# Nanobody design against a Streptomyces carrier domain-containing protein

Target, a carrier domain-containing protein from Streptomyces: MDHRWIRSLLDGLVEDQTIQTLCDRYDEYKDVPLRQVGLESVQVMGLVLRMESEFGKEIDYETFDLADVSTLTRAARYLGVD

Starting nanobody (numbered sequentially, not by an antibody scheme): EVQLVESGGGLVQAGGSLGLSCSASGLTVGSDPMGWYRQAPGKQREFVARIYILGSTKYADTVKGRFTISRDNAKNTVYLQMNSLKPEDTAVYYCSSTDGNDNTYWGQGTLVTVSS

Co-folded model of the target and the binder:
């Protein structure tokens, strides 16, 4: 797996080298909270917008739980890209 | 018990340089993001720099190009190298860490005074 979906999700939201490391060492970092690698709360809105625009997810902001996308594993499950 | 202990603060002339250190115990530097904040008299504490677990860094706009955050995981220590210091950099500098549960830990602070 080349994990290209990670770059589609995170490009511009964290440093490029961080994205490359997450892609290259996915099994090592897939369950690490994304805020620990540089996805701050300000960038989370960009993440949600990216999920809608790039992945076609319809997000109900009243019920959406940010924990569902807090790690790559959770985001992959939410997006259906496992 | 988490403890963060800053050192290296002092009096320095404008244009000069100063290196701060933050020794950690009760946590592992490199396993959580580490950062520096500062508070000038009469102002709110403000962000200065942060280093994330994969080594990426973030800086406040007011210090970009002049300050460098780094770490030595073997010594469990985080550093802030401050160059081209200005009187506006005068503040108490605090080391910080935020764990995976969003608990934030603070050191006692070290005073940096930059004279003109």
């Amino acid at each position: 797996m080349d994990h290209r979906w990670i770059r589609s999700l995170l490009d511009g939201l964290v440093e490029d080298q961080t994205i490359q490391t997450l892609c290259d060492r996915y099994d090592e970092y897939k369950d690490v909270p994304l805020r620990q690698v540089g996805l701050e709360s300000v960038q989370v809105m960009g993440l949600v917008l990216r999920m809608e625009s790039e992945f076609g997810k319809e997000i109900d902001y009243e019920t959406f739980d940010l924990a569902d996308v807090s790690t790559l594993t959770r985001a992959a499950r939410y997006l259906g890209v496992d | 018990e988490v403890q963060l202990v800053e050192s290296g603060g002092g009096l320095v002339q404008a244009g000069g340089s100063l290196g701060l250190s933050c020794s950690a115990s009760g946590l592992t530097v490199g396993s959580d993001p580490m950062g520096w904040y500062r508070q000038a008299p009469g102002k709110q504490r403000e962000f200065v720099a942060r280093i994330y677990i994969l080594g990426s860094t973030k800086y406040a706009d007011t210090v970009k190009g002049r300050f460098t955050i780094s770490r030595d995981n073997a010594k469990n220590t985080v550093y802030l190298q401050m160059n081209s210091l200005k009187p506006e950099d005068t503040a108490v500098y605090y080391c910080s860490s935020t764990d995976g549960n969003d608990n934030t830990y603070w050191g006692q602070g070290t005073l940096v005074t930059v004279s003109s």

However plausible they look, the structures and binding effects here were computed, not measured.

## The CDR2 loop and its neighbours

Round 1, Y52F with T98V: no predicted change from the starting design. Binder Tyr52 had rested against target Gln36, Val37, Gly38 and Glu40, hydrogen bonding to Glu40. Phe kept the packing without that bond, while binder Lys58 formed a salt bridge to Glu40, possibly compensating. Position 98 only grazed target Gln36 as either Thr or Val. Neither swap was kept.

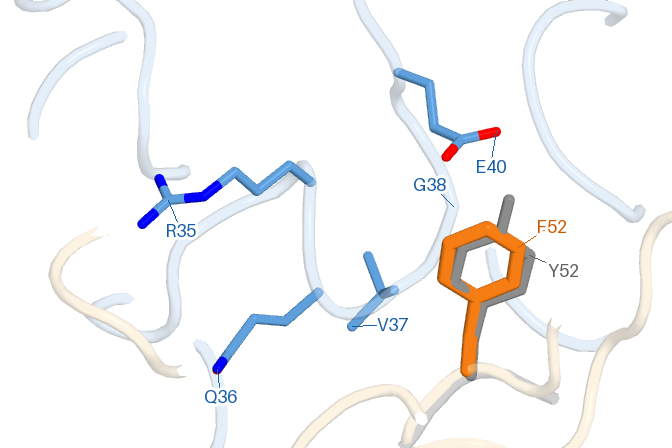
Y52F near target Gln36, Val37, Gly38 and Glu40, with the old side chain gray, the new one orange and target residues blue. Dashes in these pictures mark polar contacts in a single prediction; a bond that most other predictions lack is treated as absent in the text.

In round 2, the predicted outcome for L54I with N101S was a large loss against the starting design. Binder Leu54 had nestled among target Thr21, Leu22, Tyr29 and Val37, whereas Asn101 hardly reached target Arg35. The variant could not be placed reliably. Ile branches closer to the backbone and may have fitted that largely hydrophobic patch poorly, though the swaps were not tested apart.

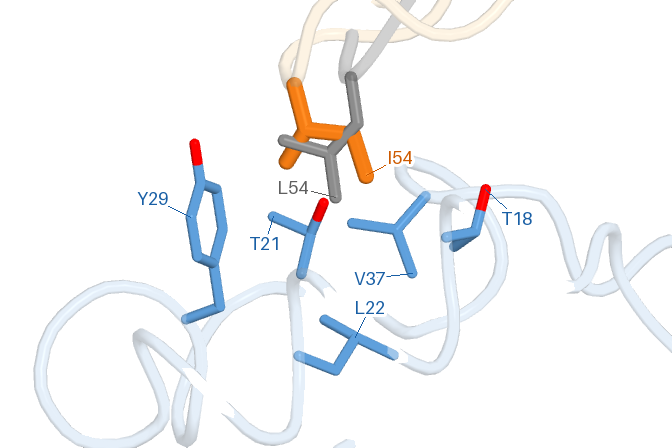
L54I among target Thr21, Leu22, Tyr29 and Val37.

In round 3's S31R and I53S variant, modelled binding was far weaker than in the starting design. Binder Ile53 had packed against target Gln36 and Val37 and shared a backbone hydrogen bond with Gln36; Ser31 had only brushed Gln36. No dependable complex emerged. Ser at 53 offered little nonpolar surface, a plausible cost, but the bulky Arg31 may also have interfered.

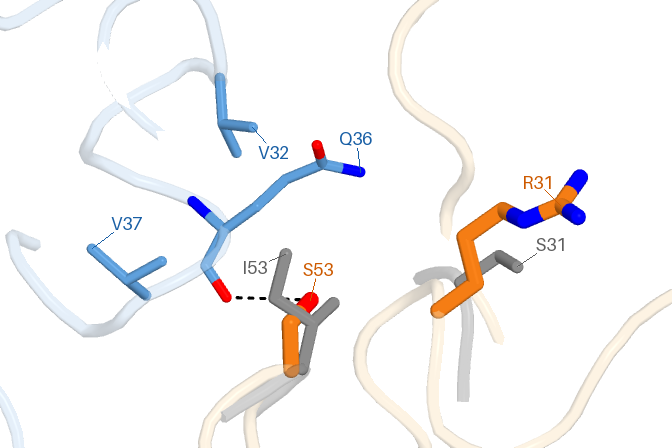
I53S and S31R near target Val32, Gln36 and Val37.

Round 4, I53Q with G100F, came out as a predicted setback. Gln put a polar group where binder Ile53 had met target Val37, and Phe replaced the CDR3 glycine whose backbone hydrogen bonded to target Arg35. The binding geometry was left uncertain, so neither swap could be singled out.

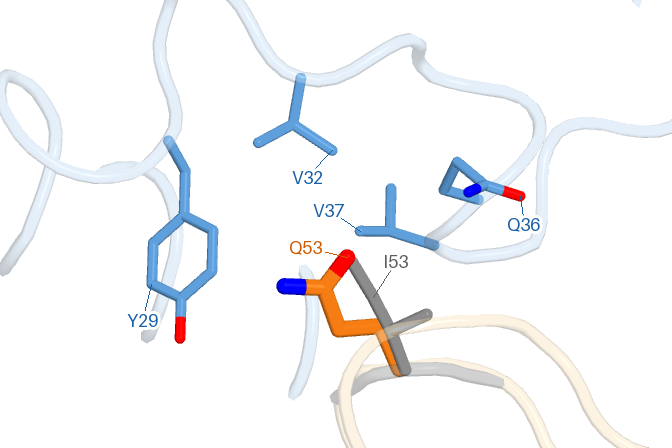
I53Q near target Tyr29, Gln36 and Val37.

Round 5, Y52G with S56V: a steep predicted regression from the starting design, with no trustworthy placement. Gly removed the binder ring that had covered target Gln36 through Gly38 and Glu40. Val added branched, nonpolar bulk where binder Ser56 had lain against target Glu15. Either lost packing or crowding could have been responsible.

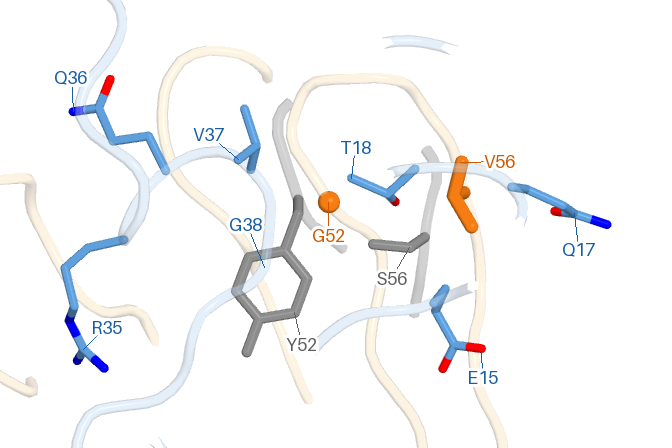
Y52G and S56V with target Glu15, Gln36, Val37 and Gly38.

## The contacts at target Gln36 and Glu40

The computed outcome for round 6, D32N with Y52F, was a gain over the starting design. Binder Asp32 had hydrogen bonded to target Gln36, which Asn only skimmed. Phe52 again preserved the ring's packing without the hydrogen bond, and binder Lys58 again paired with target Glu40. Since Y52F had brought no gain alongside T98V, removing a negative charge near this acidic target may have been the useful step. Both swaps were carried forward.

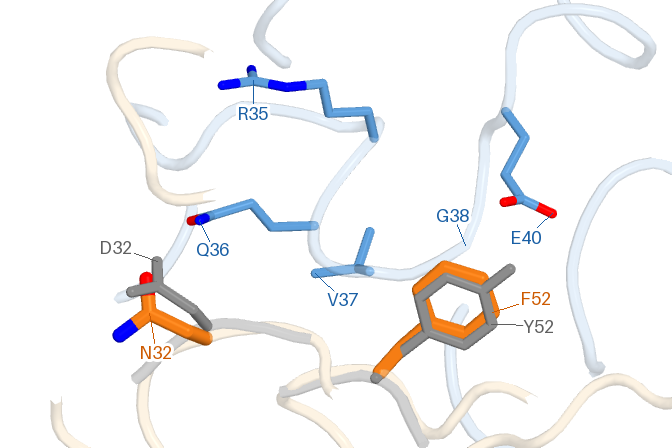
Y52F and D32N near target Arg35, Gln36, Val37 and Glu40.

With N32L and F52Y in round 7, predicted binding was about as strong as in the best design so far, which stayed in place. Binder Leu32, like Asn, scarcely met target Gln36. Tyr52 regained its hydrogen bond to target Glu40 as the binder's Lys58 salt bridge disappeared, suggesting that the two were interchangeable. This variant differed from the start only at position 32, supporting the idea that losing Asp there had helped.

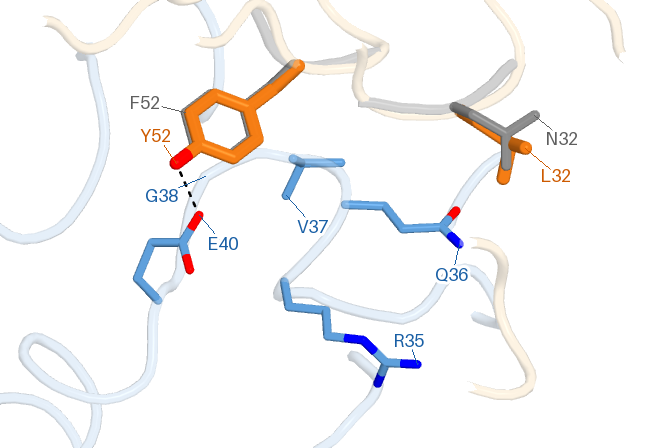
F52Y and N32L near target Gln36, Val37, Gly38 and Glu40.

## The surface between target Glu15 and Arg35

Round 8, S56K with K58N, amounted to a major predicted setback. The binder gave up the lysine that had bridged to target Glu40 and gained one beside target Glu15. Although that new pairing of charges looked reasonable, no credible complex resulted. Position 56 may have lacked room for Lys, and neutral Asn58 could not have replaced the salt bridge.

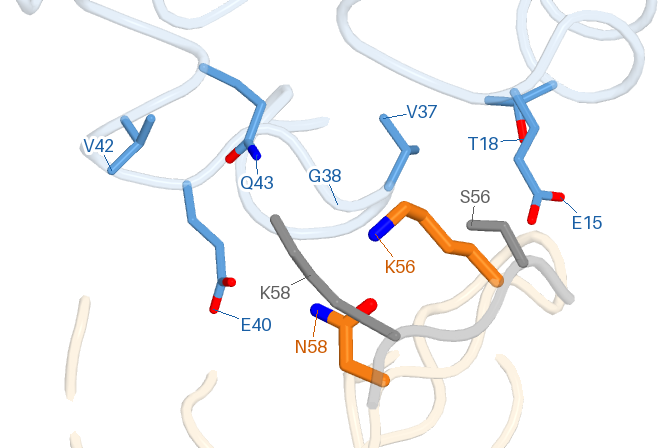
S56K and K58N with target Glu15, Glu40 and Gln43.

Round 9, F52N with G100D: a sharp computed regression from the best design so far, with the binder's position unresolved. Small, polar Asn probably could not reproduce the broad contact of binder Phe52 around target Val37 and Gly38. Asp replaced binder Gly100, whose backbone had bonded to target Arg35, and any attraction to that arginine evidently did not rescue the variant.

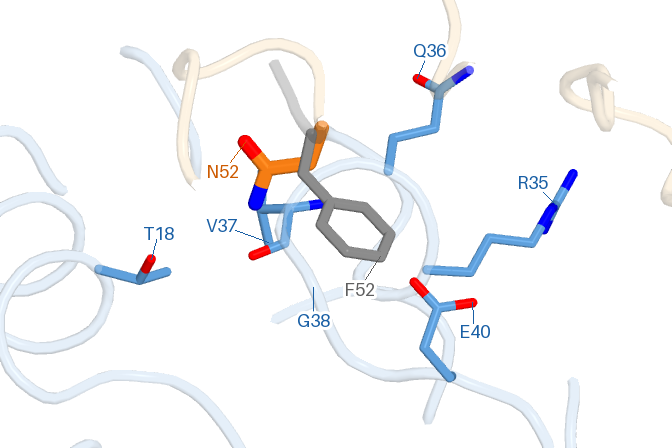
F52N near target Gln36, Val37, Gly38 and Glu40.

For L54V with S56I in round 10, the predicted result was a heavy loss against the best design so far. Val shortened the binder side chain that had reached target Thr21, Leu22, Tyr29 and Val37, while Ile enlarged the one beside target Glu15. No reliable arrangement was found. Both swaps echoed earlier losses involving side chains that branch next to the backbone at these positions.

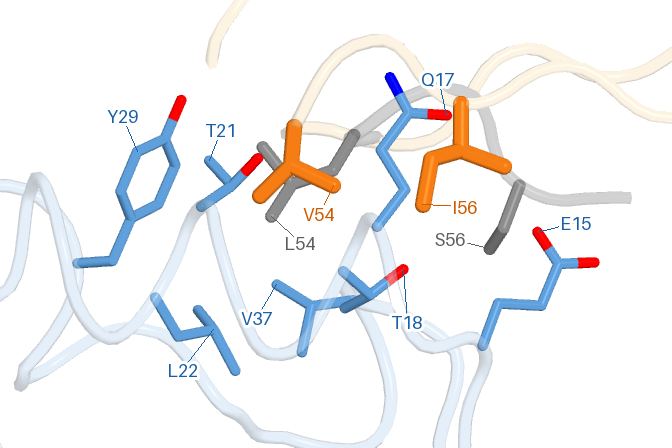
L54V and S56I with target Glu15, Leu22, Tyr29 and Val37.

In round 11's S56P and D102E variant, binding was expected to be much weaker than in the best design so far, and the complex was too uncertain to read. Pro would have constrained the binder's CDR2 backbone beside target Glu15. Glu kept the charge with which binder Asp102 had bridged to target Arg35, but its extra length may have disturbed that pairing.

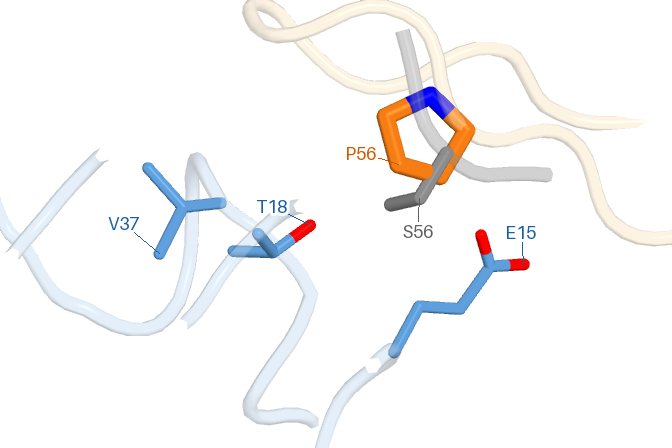
S56P near target Glu15, Thr18 and Val37.

## The CDR2 tip and flanking loops

Round 12, I53V with N101L, was a predicted step backward. Binder Val53 retained the backbone hydrogen bond and packing with target Gln36 but no longer reached target Val37. Leu101, like Asn before it, made only glancing contact with target Arg35. The lost hydrophobic contact was the likelier cause, consistent with the losses involving Ser and Gln at 53.

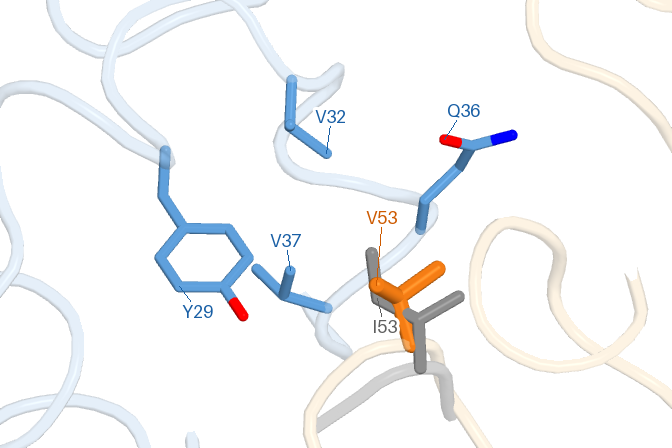
I53V near target Gln36 and Val37.

Round 13, P33V with S56G: a large predicted improvement on the best design so far. Binder Val33 packed against target Gln36 as Pro had. Gly56 kept only slight contact with target Glu15, but the backbone of neighbouring binder Thr57 now hydrogen bonded to that glutamate. Binder Arg50 and Asp102 also added packing against their salt bridge partners, target Glu40 and Arg35.

Glycine's small size and flexibility may have let the loop settle closer, which would fit the losses with Val, Lys, Ile and Pro at 56. Val33 could also have contributed, and both swaps were carried forward.

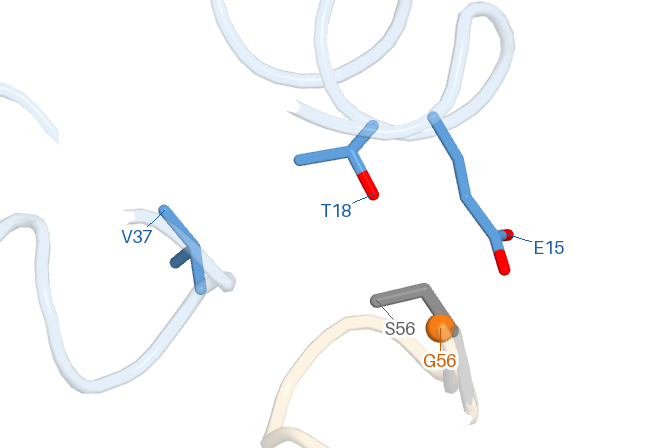
S56G near target Glu15, Thr18 and Val37.

The modelled outcome for round 14, L54F with D102Q, was a large loss against the new best design. Binder Phe54 kept all of leucine's partners and also reached target Thr18. Gln102 still lay against target Arg35 but could not form a salt bridge. Losing that charge pair may have outweighed the wider packing, or the ring may have been an awkward fit.

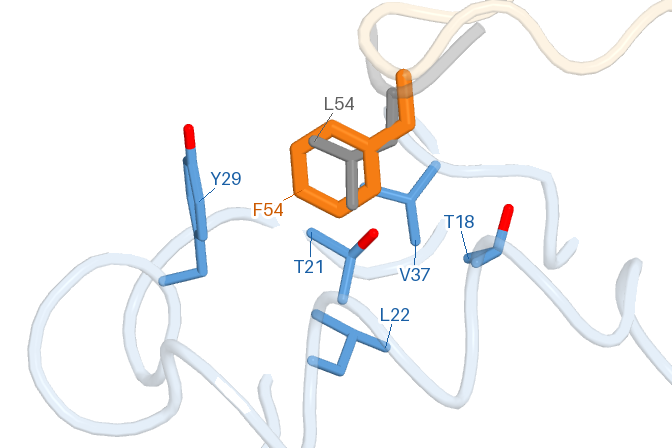
L54F among target Thr18, Thr21, Leu22, Tyr29 and Val37.

## The charged contacts of CDR2 and CDR3

With V33I and K58Q in round 15, predicted binding was weaker than in the best design so far. Binder Ile33 met target Gln36 just as Val had. Binder Lys58 had made a salt bridge to target Glu40 and a hydrogen bond to target Gln43, whereas Gln merely brushed Glu40. Binder Arg50 also lost its packing there, so a loosened hold around Glu40 seemed the likeliest explanation.

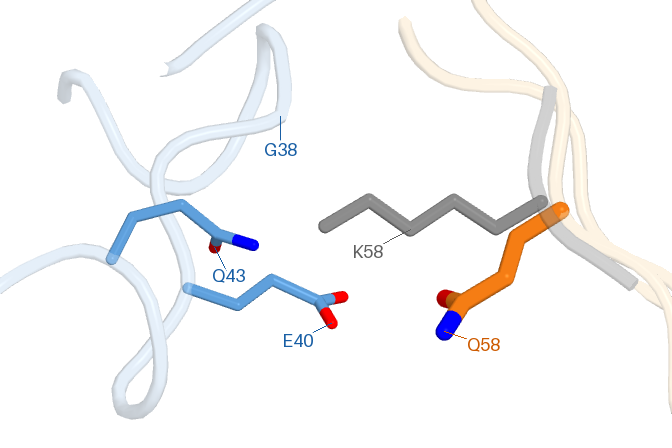
K58Q near target Gly38, Glu40 and Gln43.

Round 16, R50K with G100Y, came out neutral in the prediction, and neither swap was kept. Binder Lys50 preserved arginine's packing and salt bridge with target Glu40, suggesting that either positive side chain could serve. Binder Tyr100 traded the backbone hydrogen bond to target Arg35 for packing against target Val32, Pro33 and Gln36. A ring could therefore fit here, so size alone probably did not explain the earlier loss involving G100F.

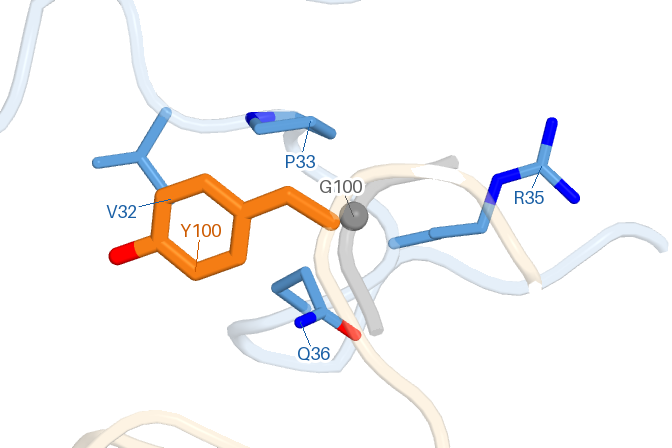
G100Y near target Val32, Pro33, Arg35 and Gln36.

## What this target wants from a binder

The best design overall came from round 13 and carried D32N, P33V, Y52F and S56G. It was predicted to bind far better than the start, with moderate confidence in the modelled interface.

Final sequence: EVQLVESGGGLVQAGGSLGLSCSASGLTVGSNVMGWYRQAPGKQREFVARIFILGGTKYADTVKGRFTISRDNAKNTVYLQMNSLKPEDTAVYYCSSTDGNDNTYWGQGTLVTVSS

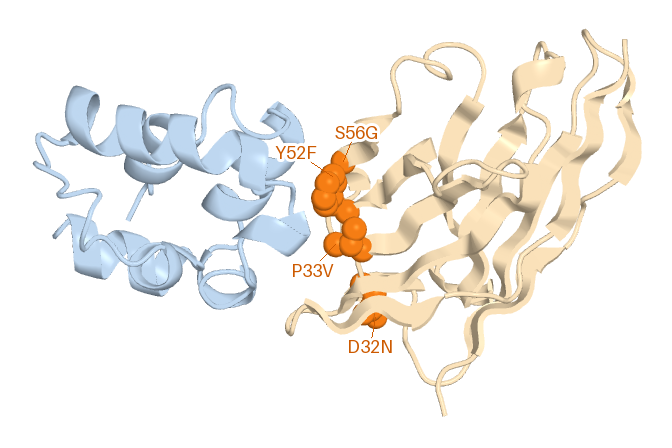
The whole final complex, with the target pale blue, the binder pale orange and side chains that differ from the start as orange spheres.

The predictions favored a hydrophobic centre in the binder's CDR2. That meant Phe or Tyr at 52 over target Gln36 to Gly38, Ile at 53 reaching target Val37 while its backbone bonded to Gln36, and Leu at 54 against target Thr21, Leu22, Tyr29 and Val37.

Around that centre, they favored complementary charges: Arg or Lys at binder position 50 and Lys at 58 for target Glu40, and Asp at 102 for target Arg35. The best combination paired Val33 with Gly56, leaving the binder's Thr57 backbone to bond with target Glu15. Neutral residues at binder position 32 fared better than Asp, and position 100 accepted Gly or, alongside Lys50, Tyr.

The changes to avoid, as predicted, were small or polar residues at binder positions 52 and 53, replacements for Leu54, bulk or Pro at 56, and loss of the charge at 58 or 102. Because every round paired two swaps, these preferences for individual positions remained inferences.